The surface that this binder covers is built mainly from one helix of the target, with the edge of a neighbouring strand and a few loop residues beside it. It mixes greasy patches, including an exposed aromatic ring, with charged and polar groups. The target is a stress-response A/B barrel domain-containing protein from Alphaproteobacteria, and the binder is a nanobody, a single antibody domain that makes contact mostly through its three CDR loops. Everything here is computed: the structures are models, and each outcome is a predicted shift in binding that nobody has measured.

Target sequence: MFRHMAILKFKDDADPAAIDAYMAAFPGFANGMPTINKWYIGRNEGAGGESHVKRHGLRGNYDVGLVLEFYTPDDYLKYAESKEHQAFFERYCAPIFAERVVVQFHPGETEFHPD

Starting nanobody sequence: QVQLQESGGGLVQAGGSLRLSCAASGSRIFMYTVGWYRQAPGKEREFVAGIDFFYQTKYADSVKGRFTISRDNAKNTVYLQMNSLKPEDTAVYYCAVSDNGGVSDGVLDEDDVDYWGQGTQVTVSS

The predicted pose of the binder on its target:
């Protein structure tokens, strides 16, 4: 299946309450989108002690990790241009984010579903 | 397939104001960097203003403080409010859209423009 992977950075002046509202609203939005098969979202936590996190740049670079799984690239295009996506973006995303970097790919074949 | 139609150009006296509009059709533009270029007679086309999909803006130094770019994504429309107009602002103004998909800080390089409008004439008389 087709993966849309994003990392996003908050605006320096993003309202913490607006950030919380975005994180709380995202599951309902994503579950309501027929083109999205699976989704994962989380705040950047960075693993390990302070020295390890700083040395490897595991925190402080971007703030949110997001993965959307679509059935096909065409389903991504339908999602991207949808009114529902636009409404969620305007209400929740535009006020808090300053940066987004995206990669899109089909995962490599490593294993099929176990029987 | 984005089609762009500019409006709001015309003749105005120096010190006056105009508001340009760019209505987009064919696809929604809320995920794109959008902006304005202009071309005076005998000169190269130059960047005027841009706004990215997170509403971050960039202005040419010559218009900074006088011009304001905005967008109304519900109407699929981009605006350029031009105040304190000068004769050197006389040009054909072009709406420009890039579907680059990324953060641009309102930067819209001419080579990255995917869709251009037909242009609207702005003439500022002394």
């Amino acid at each position: 299946m087709f993966r849309h992977m994003a990392i996003l950075k908050f605006k320096d002046d993003a309202d913490p309450a607006a950030i919380d509202a975005y994180m709380a609203a995202f599951p309902g939005f994503a579950n309501g989108m027929p083109t999205i098969n699976k989704w994962y979202i989380g705040r950047n936590e960075g693993a390990g002690g302070e020295s390890h996190v700083k040395r490897h740049g595991l925190r402080g670079n971007y703030d949110v990790g997001l993965v959307l799984e679509f059935y096909t690239p065409d389903d991504y295009l339908k999602y991207a241009e949808s009114k529902e996506h636009q409404a969620f973006f305007e209400r929740y995303c535009a006020p808090i984010f300053a940066e987004r970097v995206v990669v899109q790919f089909h995962p490599g074949e490593t294993e099929f579903h176990p029987d | 397939q984005v089609q762009l139609q500019e409006s709001g150009g015309g003749l105005v006296q120096a010190g006056g104001s105009l508001r340009l509009s760019c209505a987009a059709s064919g696809s929604r533009i809320f995920m794109y960097t959008v902006g304005w270029y202009r071309q005076a007679p005998g000169k190269e086309r130059e960047f005027v203003a841009g706004i990215d999909f997170f509403y971050q803006t960039k202005y040419a130094d010559s218009v900074k403080g006088r011009f304001t770019i905005s967008r109304d994504n519900a109407k699929n429309t981009v605006y350029l409010q031009m105040n304190s107009l000068k004769p050197e602002d006389t040009a054909v103004y072009y709406c420009a859209v890039s579907d680059n998909g990324g953060v641009s800080d309102g930067v819209l390089d001419e080579d990255d423009v995917d869709y251009w409008g037909q242009g609207t004439q702005v003439t500022v008389s002394s």

Residues are numbered sequentially along each chain, so nanobody positions may differ from standard antibody numbering.

On the target, the helix offers Ala80, Glu81, His85, Gln86, Phe89, Glu90 and Ala94, while the strand offers Ala98, Glu99 and Arg100. In the starting model, CDR1 of the nanobody covers the first part of the helix. Its Arg28 hydrogen-bonds to Gln86 and to the backbone of Glu81, but sits close to Lys83, which has the same charge. Its Phe30 rests against His85, Gln86 and Phe89, and its Met31 touches His85. In CDR2, Phe53 and Phe54 cover Phe89 and Arg100, Tyr55 hydrogen-bonds to Glu90, and Gln56 bonds to the backbone of Ala98. Framework residue Asn73 reaches Gln86 and Glu90, and CDR3 adds a backbone hydrogen bond from Gly101 to Arg100.

### Trial 1: p.Tyr55Pro

The first mutant carries p.Tyr55Pro in CDR2, and it is predicted to bind more weakly than the starting design, which stays the current lead. Tyr55 hydrogen-bonds to the target's Glu90 and lies against Glu90 and Ala94. The model cannot place Pro55 reliably. A likely reason for the loss is that proline has neither a hydroxyl group to bond with Glu90 nor an aromatic ring to cover Ala94.

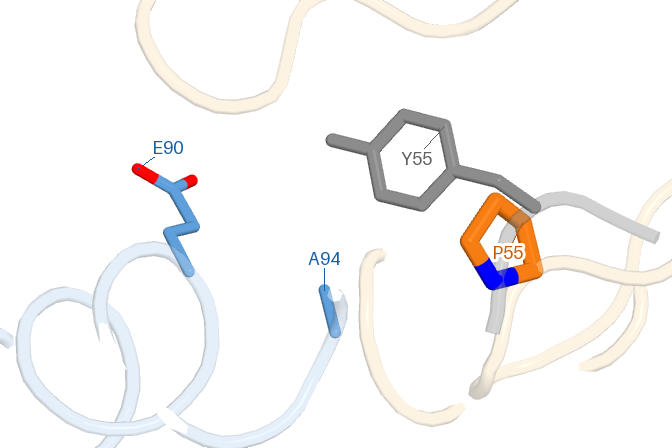
Close-up of p.Tyr55Pro, with the old side chain gray, the new one orange, and the target's Glu90 and Ala94 blue. These views use one predicted model apiece and draw its polar contacts as dashes; the text goes by what most predictions agree on, which may be fewer bonds.

### Trial 2: p.Ser27Val + p.Phe30Thr + p.Phe53Leu + p.Tyr55Glu

This mutant changes two CDR1 and two CDR2 residues, p.Ser27Val + p.Phe30Thr + p.Phe53Leu + p.Tyr55Glu, and comes out behind the current lead in the prediction. In the lead, Phe30 and Phe53 both cover the target's Phe89, Tyr55 bonds to Glu90, and Ser27 is only just in reach of Glu81. None of the four replacements has a dependable position in the model. The loss may reflect two missing aromatic rings and a negative charge placed near Glu90, but the mutations cannot be judged separately.

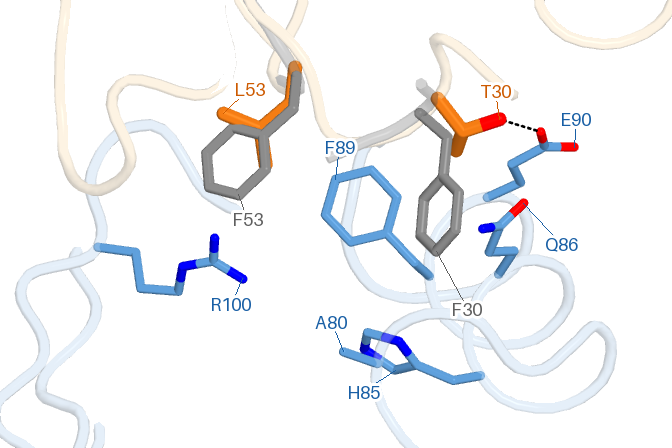
Close-up of p.Phe30Thr and p.Phe53Leu, with the target's Ala80, His85, Gln86, Phe89, Glu90 and Arg100.

### Trial 3: p.Arg28Leu + p.Phe53Met

Here p.Arg28Leu in CDR1 is paired with p.Phe53Met in CDR2, and the mutant is predicted to bind far more tightly. It becomes the current lead, so Leu28 and Met53 are carried forward. Arg28 gives up its hydrogen bonds to Gln86 and the Glu81 backbone, while Leu28 rests on the target's Lys83 and Gln86. Met53 keeps the contacts with Phe89 and Arg100 that Phe53 had. One plausible reason is that an uncharged side chain no longer repels Lys83, though the pair was tested only together.

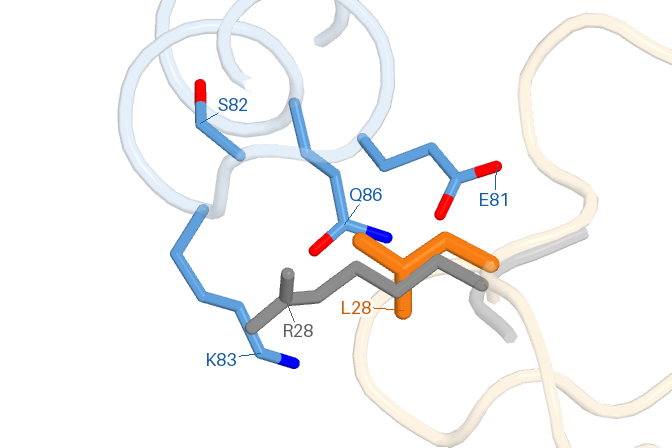
Close-up of p.Arg28Leu, with the target's Glu81, Ser82, Lys83 and Gln86.

### Trial 4: p.Met31Leu + p.Asp52Ser + p.Tyr55Gly + p.Val103Ser

The next mutant combines p.Met31Leu, p.Asp52Ser, p.Tyr55Gly and p.Val103Ser, and it is predicted to impair binding; the current lead stands. Leu31 keeps Met31's contacts with Ala80 and His85 and adds Phe89. Position 52 has no lasting contact before or after. Gly55, however, loses everything Tyr55 had at Glu90 and Ala94, Ser103 leaves Glu99 and Arg100, and Gln56 drops its bond to the Ala98 backbone. The bare glycine at 55 probably contributes, since the proline mutant also fell behind, but the share of each mutation is unknown.

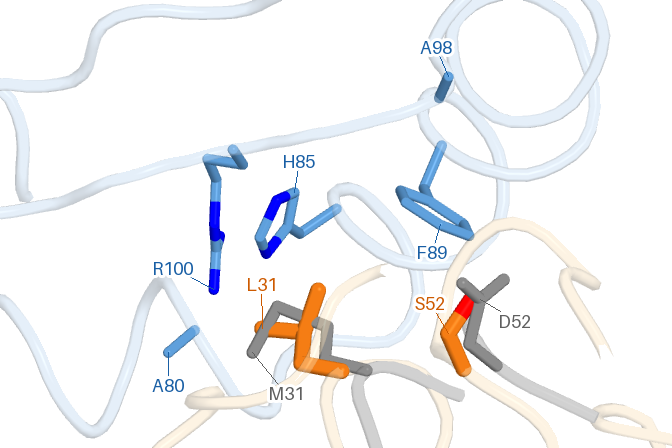
Close-up of p.Met31Leu and p.Asp52Ser, with the target's Ala80, His85, Phe89, Ala98 and Arg100.

### Trial 5: p.Leu28Gly + p.Tyr55Gly + p.Gln56Ser + p.Asp111Ser

With p.Leu28Gly + p.Tyr55Gly + p.Gln56Ser + p.Asp111Ser, the modelled interface deteriorates and the lead is unchanged. Leu28 had covered Lys83 and Gln86, Tyr55 had held Glu90 and Ala94, and Gln56 had bonded to the Ala98 backbone. All three replacements are left without lasting contact with the target, and position 111 had none to lose. The simplest inference is that glycine and serine are too small to fill these places, though the set does not show which loss matters most.

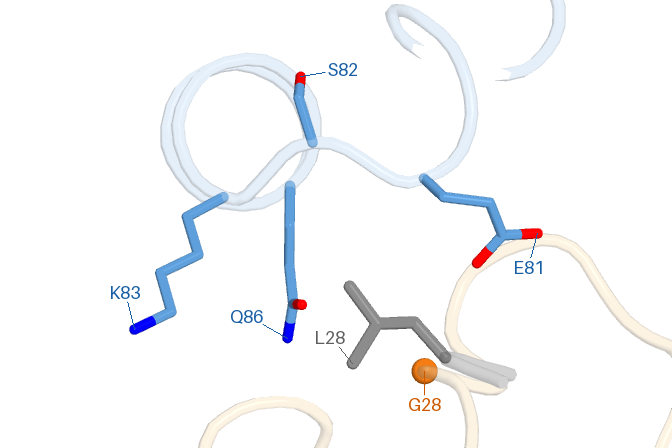
Close-up of p.Leu28Gly, with the target's Glu81, Ser82, Lys83 and Gln86.

### Trial 6: p.Ser27Thr + p.Leu28Lys + p.Phe30Leu + p.Gly101Asp

This mutant makes three changes in CDR1 and one in CDR3: p.Ser27Thr + p.Leu28Lys + p.Phe30Leu + p.Gly101Asp. It is predicted to bind far more weakly, so the lead stays as it was. The model gives no trustworthy position for any of the four new residues, so the contacts at risk are those of the lead: Leu28 on Lys83 and Gln86, Phe30 on His85, Gln86 and Phe89, and the Gly101 backbone bond to Arg100. A lysine at 28 would bring a positive charge back towards Lys83, which may be part of the cost.

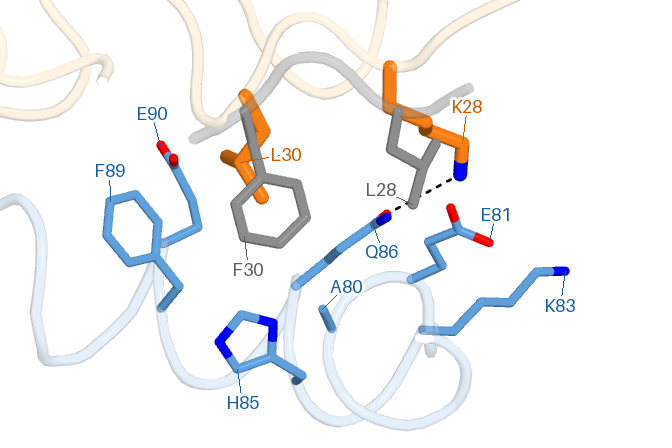
Close-up of p.Phe30Leu and p.Leu28Lys, with the target's Ala80, Glu81, Lys83, His85, Gln86, Phe89 and Glu90.

### Trial 7: p.Ser27Asp + p.Phe30Leu

A smaller CDR1 set, p.Ser27Asp + p.Phe30Leu, is also predicted to diminish binding by a large margin, and the lead holds. Ser27 sits at the edge of contact with the target's Glu81, and Phe30 covers His85, Gln86 and Phe89. Neither new residue is placed with confidence. Aspartate would set a negative charge near Glu81, and leucine lacks the aromatic ring of Phe30. Either could explain the result, and the pair does not separate them.

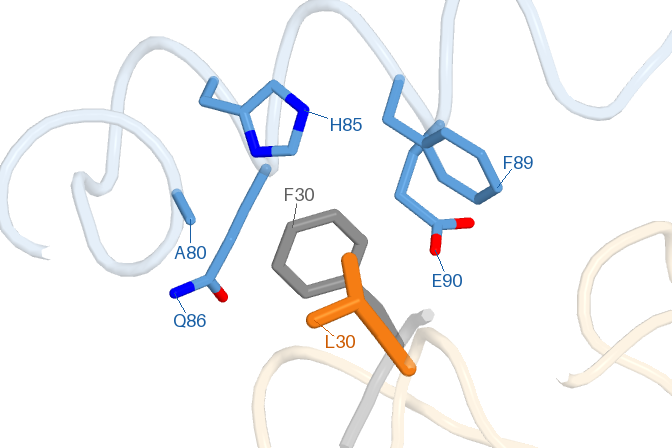
Close-up of p.Phe30Leu, with the target's Ala80, His85, Gln86, Phe89 and Glu90.

### Trial 8: p.Gln56Ser + p.Val103Ser

The pair p.Gln56Ser + p.Val103Ser comes out level with the current lead in the prediction, and is not carried forward. Ser56 loses both the hydrogen bond to the Ala98 backbone and the contact with Ala98 itself. Ser103 keeps only a marginal touch on Ala98, Glu99 and Arg100, where Val103 sat firmly against the last two. The inference is that these contacts, at the rim of the interface, contribute little to the predicted binding.

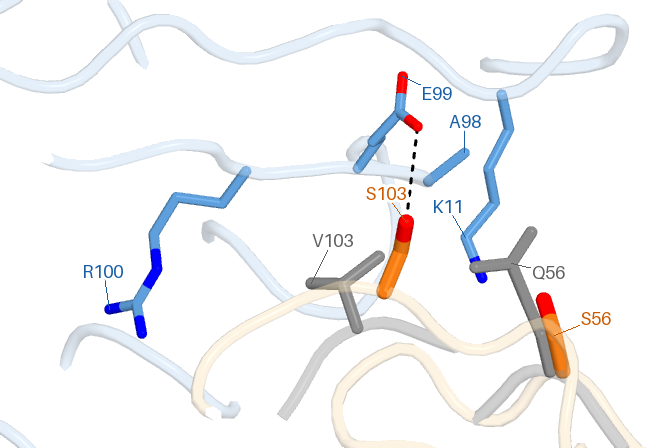
Close-up of p.Val103Ser and p.Gln56Ser, with the target's Lys11, Ala98, Glu99 and Arg100.

### Trial 9: p.Met31Asn + p.Asp52Asn + p.Gln56Ser + p.Val103Ser

This mutant repeats the previous pair and adds two more mutations: p.Met31Asn + p.Asp52Asn + p.Gln56Ser + p.Val103Ser. It falls far behind the lead in the prediction. Because the two serines alone made no real difference, the damage points to the added asparagines. Met31 had rested on the target's Ala80 and His85, while Asp52 made no lasting contact. A polar side chain in place of a greasy one at 31 is the likelier cause, but the model places none of the new residues securely.

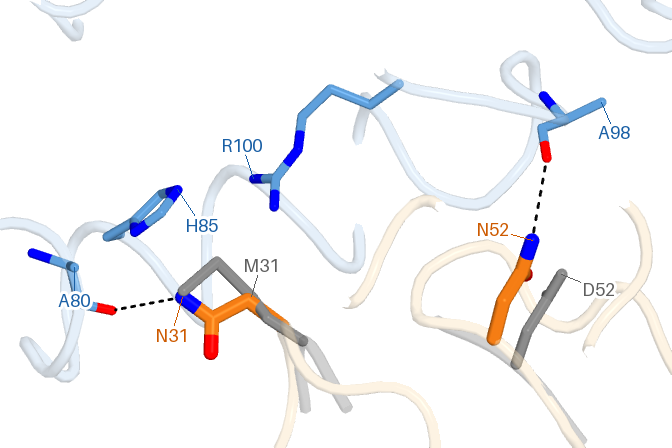
Close-up of p.Met31Asn and p.Asp52Asn, with the target's Ala80, His85, Ala98 and Arg100.

### Trial 10: p.Phe30Tyr

A single mutation in CDR1, p.Phe30Tyr, is predicted to boost binding by a large margin, and Tyr30 joins the current lead. Tyr30 keeps the contacts of Phe30 with His85, Gln86 and Phe89, and adds hydrogen bonds to His85 and to the backbone of Ala80. Nearby, Ser27 now rests on Glu81 and Leu28 on Ala80, while Met31 loses its hold on His85. The probable reason is that tyrosine retains the aromatic ring and adds a hydroxyl group that can bond to the target.

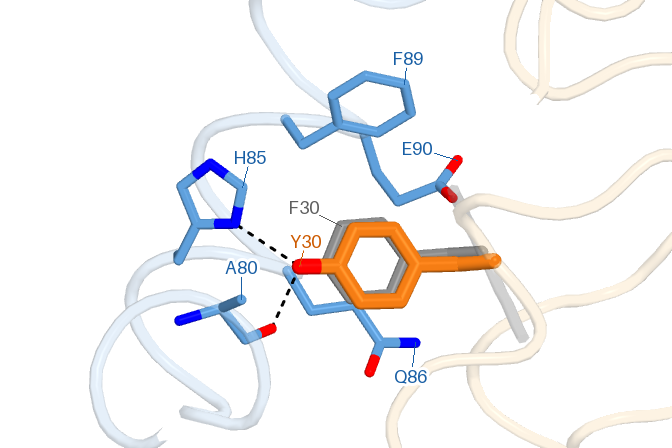
Close-up of p.Phe30Tyr, with the target's Ala80, His85, Gln86, Phe89 and Glu90.

### Trial 11: p.Gln56Leu + p.Lys58Gly

In CDR2, p.Gln56Leu + p.Lys58Gly leaves predicted binding about where it was, so the lead does not change. Leu56 gives up the hydrogen bond to the Ala98 backbone but lies against both Lys11 and Ala98. Position 58 has no lasting contact with either residue, and Asn73 loses its packing against Glu90. It may be that the greasy contact of leucine offsets the lost hydrogen bond.

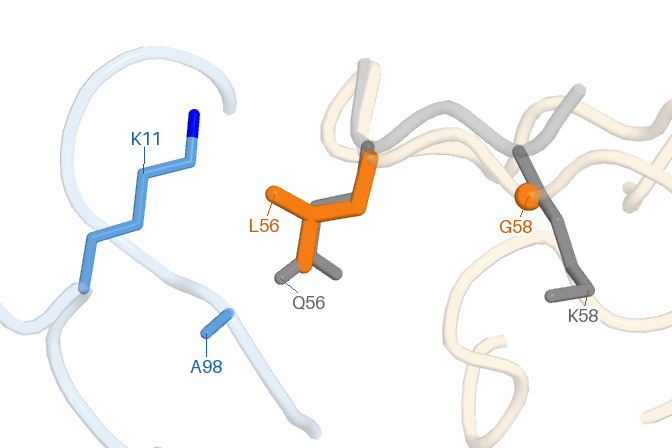
Close-up of p.Gln56Leu and p.Lys58Gly, with the target's Lys11 and Ala98.

### Trial 12: p.Ile29Phe + p.Met31Leu + p.Val34Leu + p.Asp52Thr

The mutant with p.Ile29Phe + p.Met31Leu + p.Val34Leu + p.Asp52Thr comes out ahead in the prediction, and all four mutations enter the current lead. Only position 31 meets the target: Met31 had grazed Tyr76, Ala80, His85 and Arg100, whereas Leu31 settles against Phe89. Meanwhile Gln56 loses its bond to the Ala98 backbone, and Asn73 loses its backbone bond to Gln86 and its packing on Glu90. The contacts therefore do not account for the gain, and no single mutation can be credited.

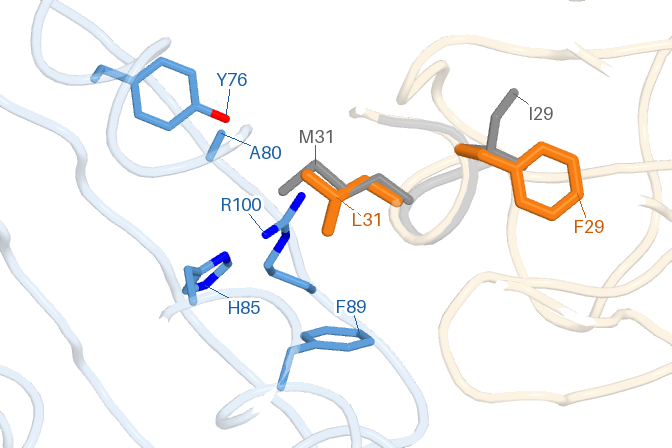
Close-up of p.Met31Leu and p.Ile29Phe, with the target's Tyr76, Ala80, His85, Phe89 and Arg100.

### Trial 13: p.Tyr30Phe

This mutant carries p.Tyr30Phe alone, returning position 30 to its original residue, and it is predicted to bind more weakly; Tyr30 stays in the lead. Phe30 still covers His85, Gln86 and Phe89, but the hydrogen bonds to His85 and the Ala80 backbone are gone. Leu31 gains contact with His85, which does not make up the difference. Since only the hydroxyl group is removed, its hydrogen bonds are the likely source of the advantage.

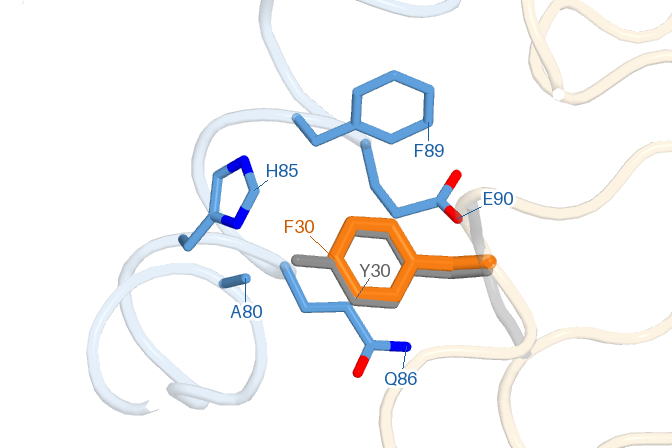
Close-up of p.Tyr30Phe, with the target's Ala80, His85, Gln86, Phe89 and Glu90.

### Trial 14: p.Thr33Asp

Another single CDR1 mutation, p.Thr33Asp, is predicted to improve binding, and Asp33 is carried forward. Neither Thr33 nor Asp33 has a lasting contact with the target. The one change at the interface is in CDR3, where the Gly101 backbone now hydrogen-bonds to Arg100. Any effect of Asp33 would have to be indirect, and the contacts do not show how it arises.

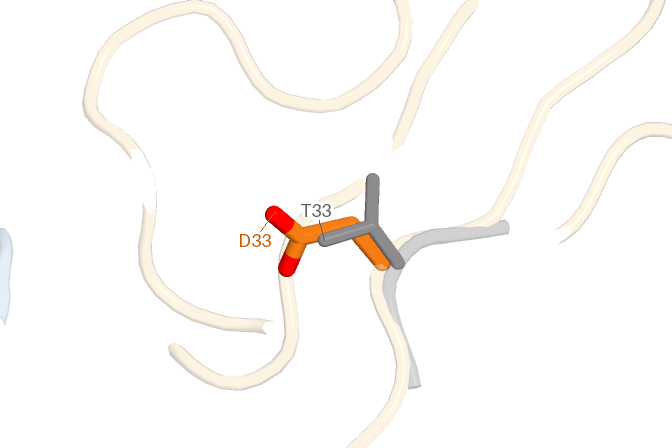
Close-up of p.Thr33Asp, where no target residue is close enough to be drawn.

### Trial 15: p.Leu28Gly + p.Tyr30Phe + p.Gln56Ser + p.Asp99Pro

With p.Leu28Gly + p.Tyr30Phe + p.Gln56Ser + p.Asp99Pro, the mutant is predicted to bind far more weakly than the lead. Gly28 barely reaches Glu81, where Leu28 had covered Ala80 and Glu81. Phe30 loses both hydrogen bonds of Tyr30, and Ser56 has only slight contact with Ala98. Position 99 makes no lasting contact either way. New contacts from Ser27 to Glu81 and Leu31 to Ala80 do not rescue the mutant. The missing tyrosine hydroxyl probably accounts for part of the loss, as it did when tested alone.

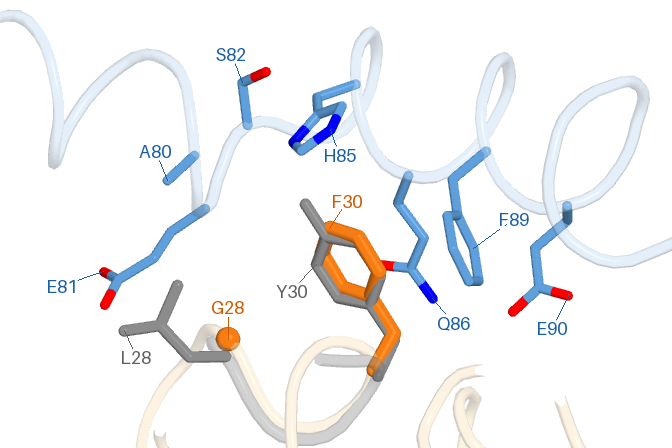
Close-up of p.Tyr30Phe and p.Leu28Gly, with the target's Ala80, Glu81, Ser82, His85, Gln86, Phe89 and Glu90.

### Trial 16: p.Leu28Thr + p.Phe54Leu

The pair p.Leu28Thr + p.Phe54Leu is predicted to diminish binding strongly, and the lead remains. Thr28 still touches Ala80 and Glu81. Leu54 keeps Phe89, Phe97, Ala98 and Glu99, but loses Arg100 and the backbone hydrogen bond to Lys11. In CDR3, Gly102 also loses its backbone-to-backbone bond with Arg100. The smaller, non-aromatic side chain at 54 may be the main fault, although threonine at 28 could share it.

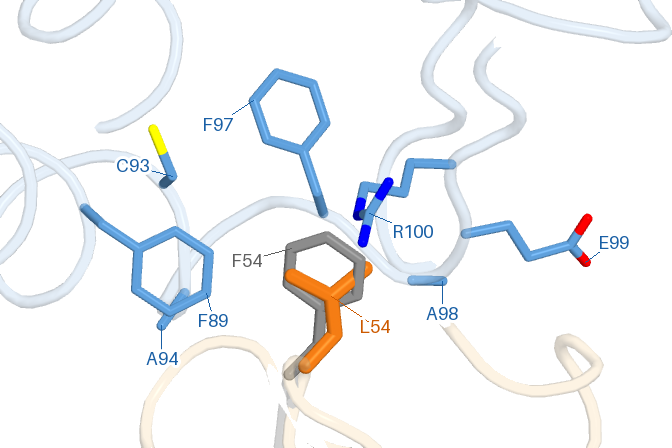
Close-up of p.Phe54Leu, with the target's Phe89, Cys93, Ala94, Phe97, Ala98, Glu99 and Arg100.

### Trial 17: p.Leu28Lys + p.Tyr30Phe

In CDR1, p.Leu28Lys + p.Tyr30Phe puts the mutant far behind the lead in the prediction. Lys28 touches only Glu81, having lost Ala80, and Phe30 again lacks the two hydrogen bonds of Tyr30. Leu31 gains His85. The loss is larger than p.Tyr30Phe gave alone in a slightly earlier lead, which suggests that lysine at 28 adds a cost of its own, perhaps because a charged group suits the greasy Ala80 poorly.

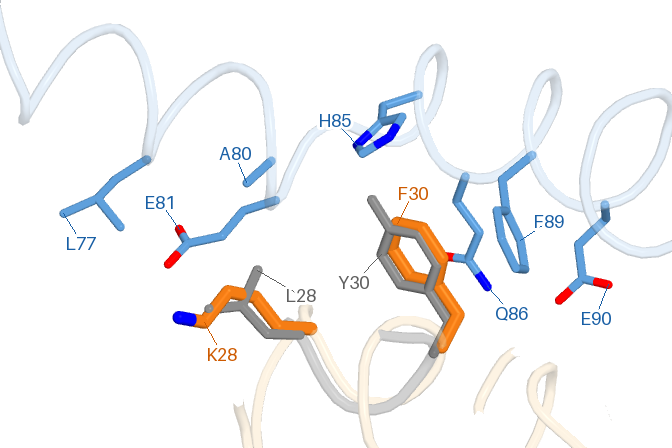
Close-up of p.Tyr30Phe and p.Leu28Lys, with the target's Leu77, Ala80, Glu81, His85, Gln86, Phe89 and Glu90.

### Trial 18: p.Ser27Gly + p.Leu31Asn + p.Phe54Tyr + p.Gly101Tyr

This mutant combines p.Ser27Gly + p.Leu31Asn + p.Phe54Tyr + p.Gly101Tyr, and it is predicted to impair binding severely; the lead is kept. Gly27 loses Glu81, yet Asn31 gains a hydrogen bond to Arg100, and Tyr54 keeps all of Phe54's contacts while adding Cys93. Tyr101 bonds to Tyr76 and touches Arg100 and Val102, but the Gly101 backbone bond to Arg100 is gone. The contacts lost look too few to explain so large a drop, a reminder that a longer list of contacts need not mean better predicted binding.

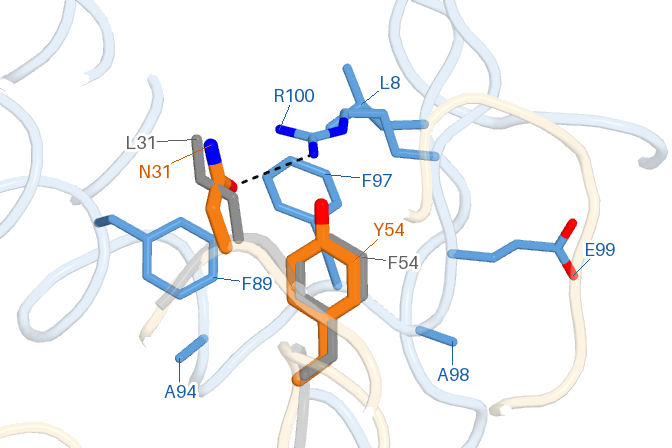
Close-up of p.Phe54Tyr and p.Leu31Asn, with the target's Leu8, Phe89, Ala94, Phe97, Ala98, Glu99 and Arg100.

### The best design

The best design overall is the p.Thr33Asp mutant, which is predicted to bind far more tightly than the start. It carries p.Arg28Leu, p.Ile29Phe, p.Phe30Tyr, p.Met31Leu, p.Thr33Asp, p.Val34Leu, p.Asp52Thr and p.Phe53Met.

Final nanobody sequence: QVQLQESGGGLVQAGGSLRLSCAASGSLFYLYDLGWYRQAPGKEREFVAGITMFYQTKYADSVKGRFTISRDNAKNTVYLQMNSLKPEDTAVYYCAVSDNGGVSDGVLDEDDVDYWGQGTQVTVSS

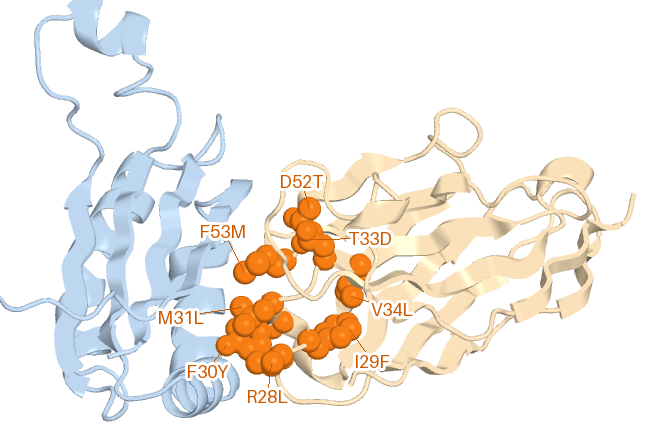
The whole final complex, with the target pale blue, the binder pale orange, and the side chains that differ from the start shown as orange spheres.

### What this target wants from a binder

The clearest lesson is at position 30. The predictions favor tyrosine, whose ring covers His85, Gln86 and Phe89 while its hydroxyl group allows hydrogen bonds to His85 and the Ala80 backbone. Adding that hydroxyl helped and removing it hurt, each time as a single mutation. Leucine and threonine appeared there only in sets that lost.

At position 28, next to Lys83, Ala80 and Glu81, an uncharged, greasy side chain such as leucine is favored. Glycine, threonine and lysine all came in losing sets, so the case against each is suggestive only. Position 31 likewise seems to want a greasy residue, since both mutants with asparagine there fell far behind.

In CDR2, tyrosine at 55 is worth keeping for Glu90 and Ala94: proline alone weakened the prediction, and glycine and glutamate fared no better in company. Phenylalanine at 54 fills the area around Phe89, Phe97 and Arg100, and both sets that replaced it lost heavily. Methionine serves well at 53. Position 56 is forgiving, as serine and leucine each appeared in a pair that changed little, and serine at 103 was tolerated in one of those pairs.

Glycine at 101 is best left alone, because its backbone bonds to Arg100 and both sets that changed it lost badly. Aspartate at 33 is favored too, for reasons the contacts do not reveal. The things to avoid, as far as the predictions go, are a positive charge at 28, small or non-aromatic residues at 30 and 55, and a polar residue at 31.